Interviewer: The target is a bacterial 2Fe-2S ferredoxin-type domain-containing protein: MSERVSIAVNGQRLEADVGTKLLGAIMQNNIPIETACGGKGACHLCRVTITQGKEALPAPNATEKRALGNVLISQGMRLACQILLQCSIEVVVPVPRPRRQGNLPQRRNQ

The starting minibinder is: GKFYELLKEFFKNEEAAKALAKYLEDEIKDYTVEEIEEMTAEDFMTQIETFADIQDFDDEDIEIDDEAAEEIYNEFKKMVKAKKS

Backbone model:
Amino acid sequence: MSERVSIAVNGQRLEADVGTKLLGAIMQNNIPIETACGGKGACHLCRVTITQGKEALPAPNATEKRALGNVLISQGMRLACQILLQCSIEVVVPVPRPRRQGNLPQRRNQ
Amino acid sequence: GKFYELLKEFFKNEEAAKALAKYLEDEIKDYTVEEIEEMTAEDFMTQIETFADIQDFDDEDIEIDDEAAEEIYNEFKKMVKAKKS
């Protein structure tokens, strides 16, 4: 019952039981990732990019298609809360967006 | 394109409007009628916000109010249906 899988997240190697949600594995290993819904897919903040092994993943589900659109999915983007770990993959989790999302009184791009 | 003409009325940043118009034109190609029938304006705005995050646009460059979002979404849905019907 405890078949294991090894994955890479932002270059950090993690192990998790097969069937574990990717979001859960990321959070259990204290890697920062945005989420407000606890993995139910309602917030659409748990975006990741699959850089290796995406052909082993199931096709994106309706939740992912509605949140991400077809172009971003074709580029490898998925929702971590919608992925159950079955095989080894490599993913990139974007840096949490406190400043880069532009909630600063900025302006601009240099 | 015609999407860009609509979008530039609502966005302050012309480069952001151009990038979004290109994105939406590419999205039209891959939607089915069934997918667009089940989509909501909220889903559409979520996709735009995700695109803006990826493109590293400031929130102000792509900020639109609910009324504008509904208008853009209705035009997008219309164009998907026209291309697929």

How does it sit?

Designer: All structures and binding effects here are computed, not measured. The binder's helix 2 lays Tyr23, Glu27 and Asp30 against target residues Leu68 to Val71. From helix 4, Gln47 hydrogen-bonds to the backbone of the target's Lys65 and Arg66, while Ile54 rests on its Leu72 and Met77. Binder residues Glu35, Asp43 and Asp53 form salt bridges with Lys65, Arg66 and Arg47, respectively.

Interviewer: Does Glu27Arg/Glu60Gln damage the interface?

Designer: Yes, predicted binding suffers. Glu27 lies against the target's Gly69 to Val71 and hydrogen-bonds to the backbone there, while Glu60, in a loop, has no stable partner. The variant cannot be placed reliably. Losing Glu27's bonds is a plausible cause, though the mutations aren't separated.

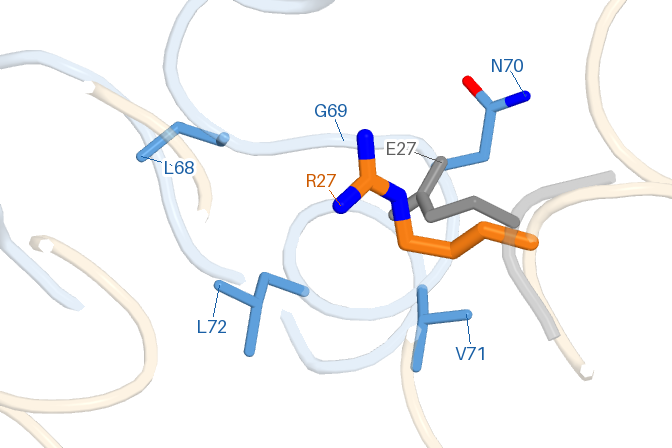
Glu27Arg near target residues Leu68 to Leu72, with the old side chain gray, the new one orange and the target blue. In every panel, a dashed line is a polar contact in that particular model; some don't hold up in repeat predictions, and the text doesn't count them.

Interviewer: Is binding worse or better with Asp59Tyr?

Designer: Neither; the prediction is about unchanged. This loop aspartate only grazes the target's Gln101 and Asn103, so there may be little to lose. The variant's placement is too uncertain to say what tyrosine touches.

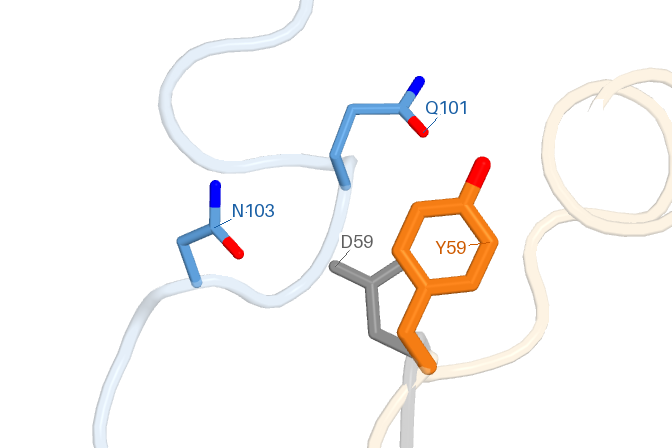
Asp59Tyr laid onto the earlier pose, with target Gln101 and Asn103.

Interviewer: Does Tyr23Arg/Ile54Asn improve binding?

Designer: No, it is predicted to bind worse. Tyr23 hydrogen-bonds to the target's Leu68 backbone and leans on Val71, and Ile54 covers Leu72 and Met77. More polar replacements probably suit these greasy surfaces poorly, but no trustworthy pose emerges and either could be responsible. The start remains the running best.

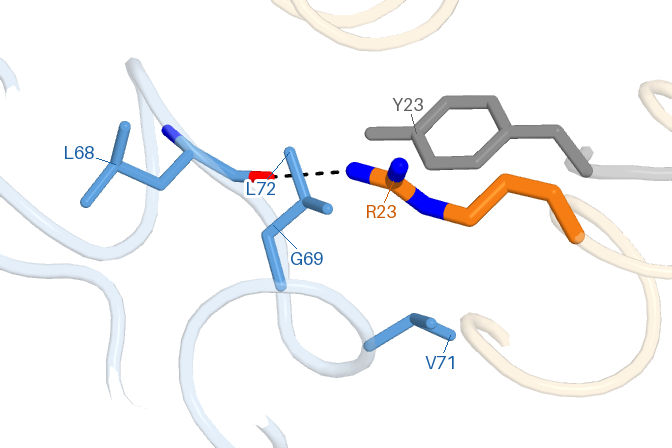
Tyr23Arg with target Leu68, Gly69, Val71 and Leu72.

Interviewer: Is the effect of Asp30Leu on affinity positive, negative or null?

Designer: Positive, by prediction, making this the running best. Asp30 touches the target's Asn70 and bonds to it through the backbone. Leucine loses that bond but reaches Val71 too, a natural hydrophobic partner. Elsewhere, the binder's Glu35 trades its Lys65 salt bridge for a hydrogen bond to Asn70, and Asp53 gains a backbone bond to the target's Arg97.

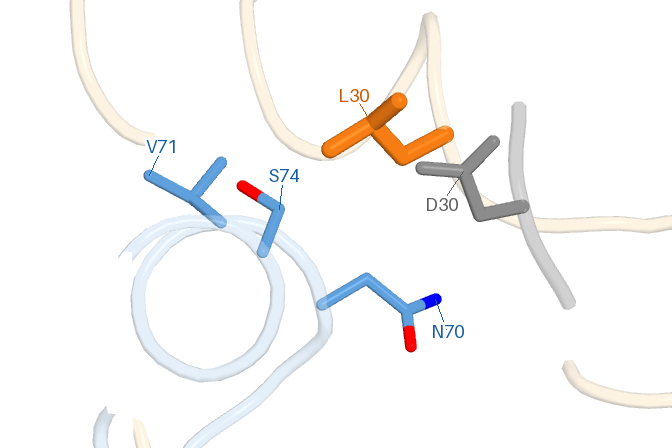
Asp30Leu with target Asn70, Val71 and Ser74.

Interviewer: Is Glu49Gly favourable or unfavourable?

Designer: Neither; it looks neutral in the prediction and isn't kept. Glycine gives up this helix 4 position's contact with the target's Leu104, which apparently contributes little.

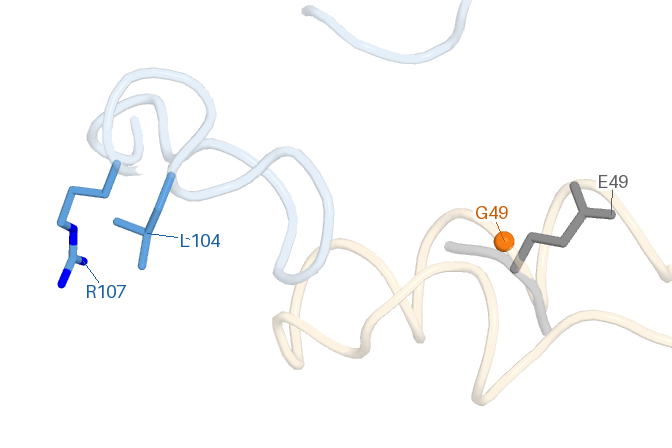
Glu49Gly with target Leu104 and Arg107.

Interviewer: Would Leu30His/Asp43His harm the interface?

Designer: Yes, binding is expected to suffer. His30 keeps the target's Asn70 but loses Val71, and His43 still touches Arg66 without the salt bridge. The binder's Glu27 gains a hydrogen bond to Asn70 as Glu35 loses its own. Either mutation could explain the decline.

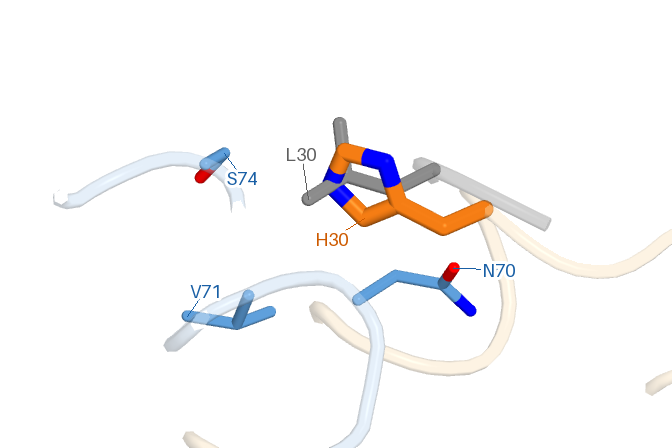
Leu30His with target Asn70, Val71 and Ser74.

Interviewer: Does Ile62Val make binding worse or better?

Designer: Neither, as modelled. The shorter loop side chain no longer holds contact with the target's Leu104, again at no evident cost. The Asp30Leu design stays the running best.

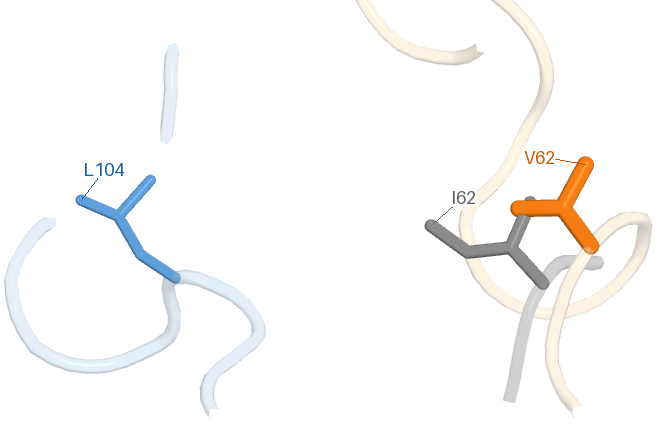
Ile62Val with target Leu104.

Interviewer: Is binding improved by Ala52Leu/Phe57Leu?

Designer: Yes, predicted binding improves, and both carry forward. Neither position 52 in helix 4 nor 57 in the following loop holds a steady target contact before or after. The pose shifts, but the contacts don't explain the gain.

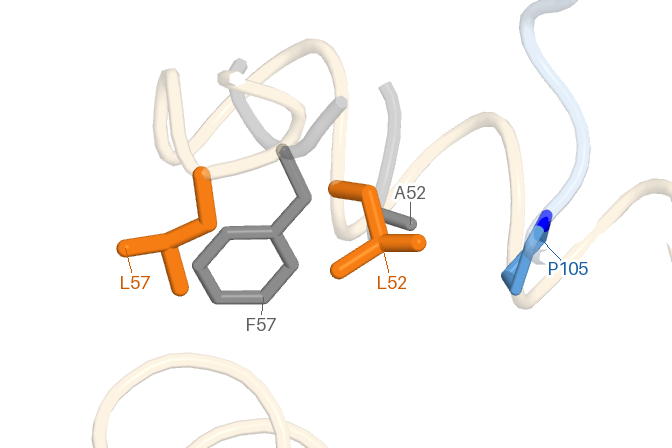
Ala52Leu/Phe57Leu with target Pro105.

Interviewer: Is Leu30Gly positive, negative or null for affinity?

Designer: Negative, in the prediction. Glycine regains the backbone bond to the target's Asn70 but has no side chain to cover Val71, and the binder's Glu35 swings back from Asn70 to Lys65. That suggests leucine's nonpolar bulk matters, though glycine may also loosen the helix.

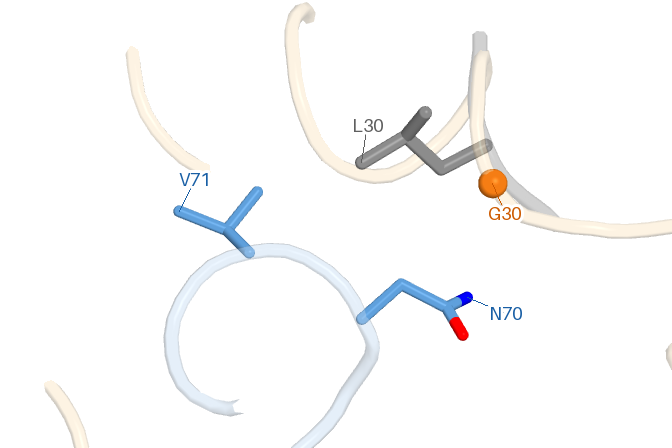
Leu30Gly with target Asn70 and Val71.

Interviewer: Would you call Asp56Gly/Glu63Pro favourable or unfavourable?

Designer: It is computed to be favourable and becomes the running best. Asp56 has no steady partner, and glycine just brushes the target's Arg97. Proline loses Glu63's faint contact with the target's Gln106 and Arg107. The pose shifts, perhaps because both mutations alter the loop's flexibility, but direct contacts offer no explanation.

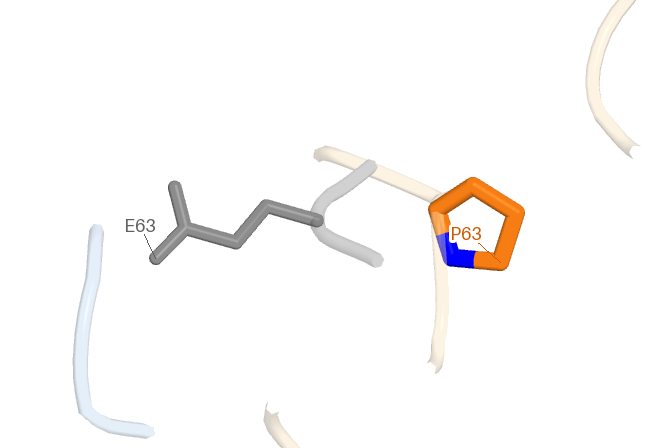
Glu63Pro, with the old binder laid onto the new pose and no target residue close enough to draw.

Interviewer: Does Thr46Phe/Ile54Ala hurt the interface?

Designer: Yes, predicted binding suffers badly. In helix 4, Thr46 sits against the target's Ala67, whereas phenylalanine only skims it and His44. Alanine all but abandons Ile54's hold on the target's Arg47, Leu72 and Met77. The binder shifts, gaining contacts through Glu27 and Thr50 but losing some through Leu30, Tyr31 and Glu35. An ill-fitting ring, an uncovered hydrophobic patch or both may be to blame.

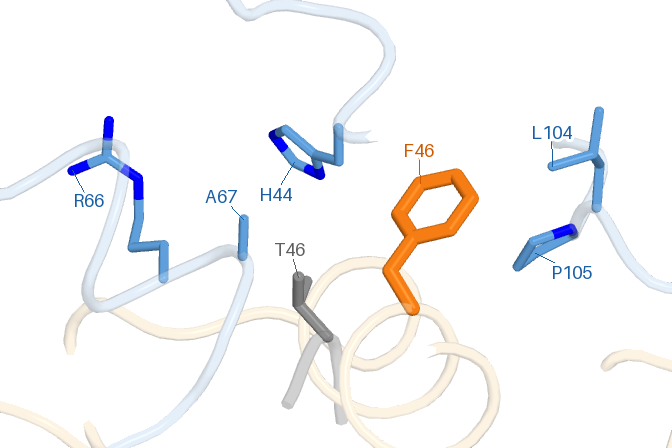
Thr46Phe with target His44, Arg66, Ala67, Leu104 and Pro105.

Interviewer: With Asp53Gln, is binding worse or better?

Designer: The prediction is worse. In the running best, Asp53 forms salt bridges with the target's Arg47, Arg97 and Arg99, despite the target's Glu34 nearby. Glutamine hydrogen-bonds to Arg47 and keeps the backbone bond to Arg97, but cannot pair charges. The binder's Ile54 also slips off Arg47. This arginine cluster seems to need an acid.

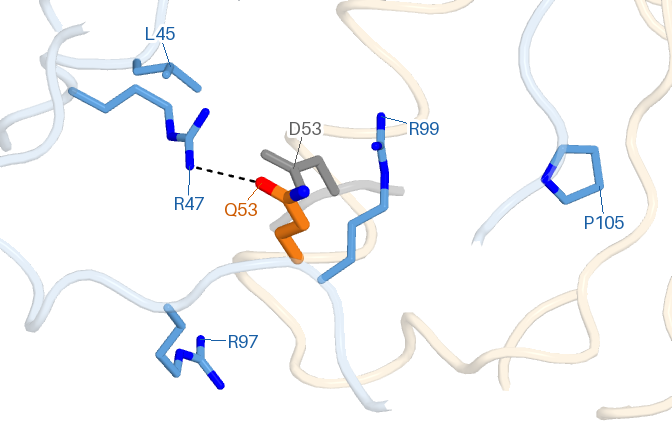
Asp53Gln with target Leu45, Arg47, Arg97, Arg99 and Pro105.

Interviewer: Does Glu42Arg/Asp53Ala strengthen binding?

Designer: No, modelled binding is far worse. Ala53 loses the salt bridges and backbone bond, and Arg42 loses glutamate's slight contact with the target's Arg107. The pose moves, bringing the binder's Thr46 onto His44 and taking Tyr31 off Asn70. This fits the need for an acid at 53, although added positive charge near an arginine-rich surface could contribute.

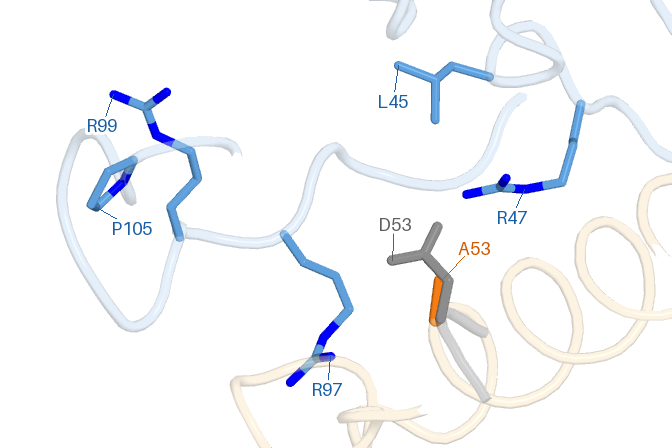
Asp53Ala with target Leu45, Arg47, Arg97, Arg99 and Pro105.

Interviewer: What is the effect of Asp61Glu/Lys84Asn: positive, negative or null?

Designer: Null, by prediction, so neither is kept. The longer Glu61 drops the loop's salt bridge to the target's Arg100, and position 84 in helix 5 makes no steady contact either way. That bridge appears dispensable.

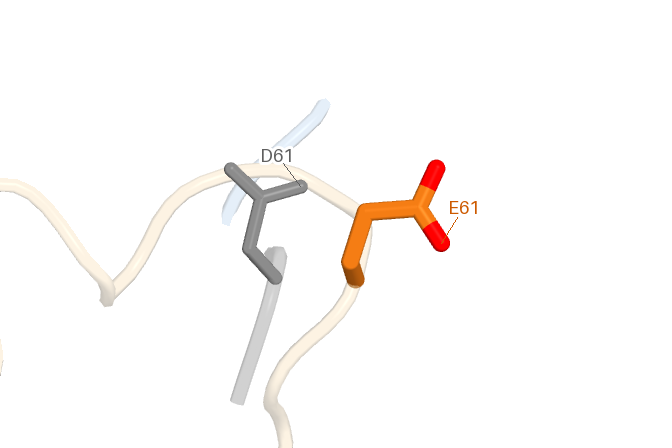
Asp61Glu, with the old binder laid onto the new pose and no target residue near enough to show.

Interviewer: Is Asp26Glu favourable or unfavourable for binding?

Designer: Neither; it is predicted to be neutral. Both acids merely graze the target's Val71 from helix 2, and the running best stands.

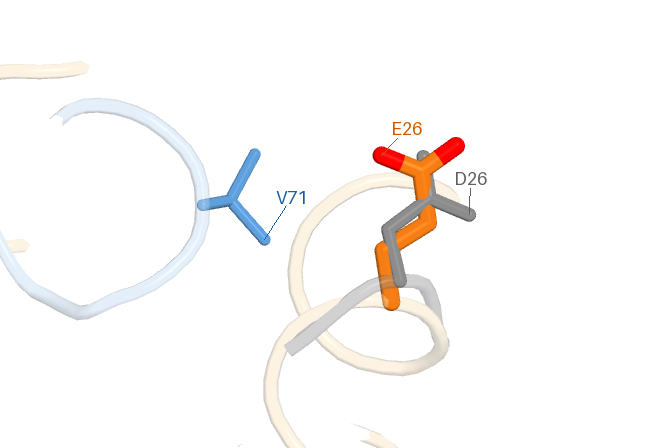
Asp26Glu with target Val71.

Interviewer: Could you tell me whether Asp59Pro damages the interface?

Designer: No, it likely benefits binding in the prediction, and it is kept. Asp59 now only brushes the target's Leu104, Gln106 and Arg108, whereas proline nestles against Leu104 and Pro105. The binder's Asp66 also gains a salt bridge with Arg108. Tyrosine brought no gain here in an earlier background, so proline's compact, rigid ring may be what helps.

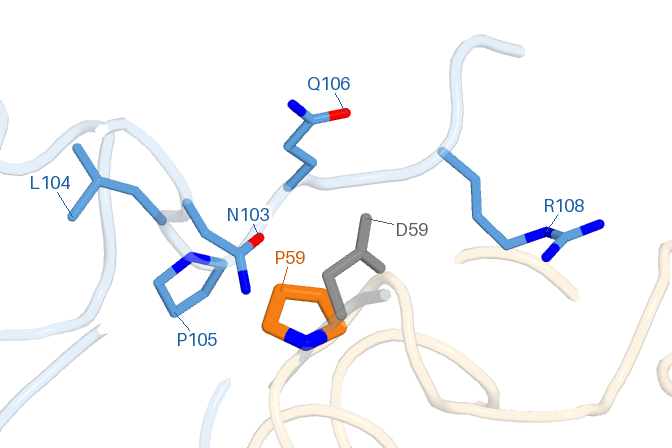
Asp59Pro with target Asn103, Leu104, Pro105, Gln106 and Arg108.

Interviewer: Which design is best overall?

Designer: The one carrying Asp30Leu/Ala52Leu/Asp56Gly/Phe57Leu/Asp59Pro/Glu63Pro, which has a confidently modelled interface and is predicted to bind far better than the start: GKFYELLKEFFKNEEAAKALAKYLEDEIKLYTVEEIEEMTAEDFMTQIETFLDIQGLDPEDIPIDDEAAEEIYNEFKKMVKAKKS

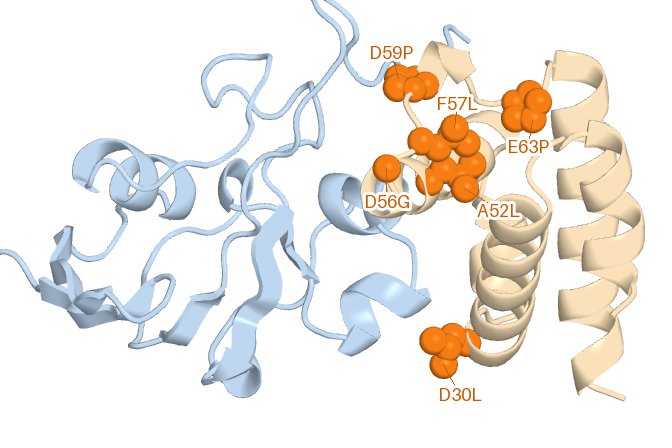
The whole final complex, with the target pale blue, the binder pale orange and side chains that differ from the start as orange spheres.

Interviewer: What does this target want from a binder?

Designer: The predictions favour an acid at binder position 53, facing the target's Arg47, Arg97 and Arg99, leucine at 30 against Asn70 and Val71, and proline at 59 against Leu104 and Pro105. They also support keeping Ile54's hydrophobic bulk over Leu72 and Met77, Tyr23 on Val71, and Glu27's bonds to the target backbone, although those three change only in pairs. Gln47, never varied, supplies more bonds to that backbone, and acids at 58, 60, 61 and 66 meet the target's arginine-rich tail.

The predictions disfavour neutralising position 53 or stripping the side chain from 30. With less certainty, they argue against a small or polar residue at 54, a large ring at 46, and arginine at 23, 27 or 42.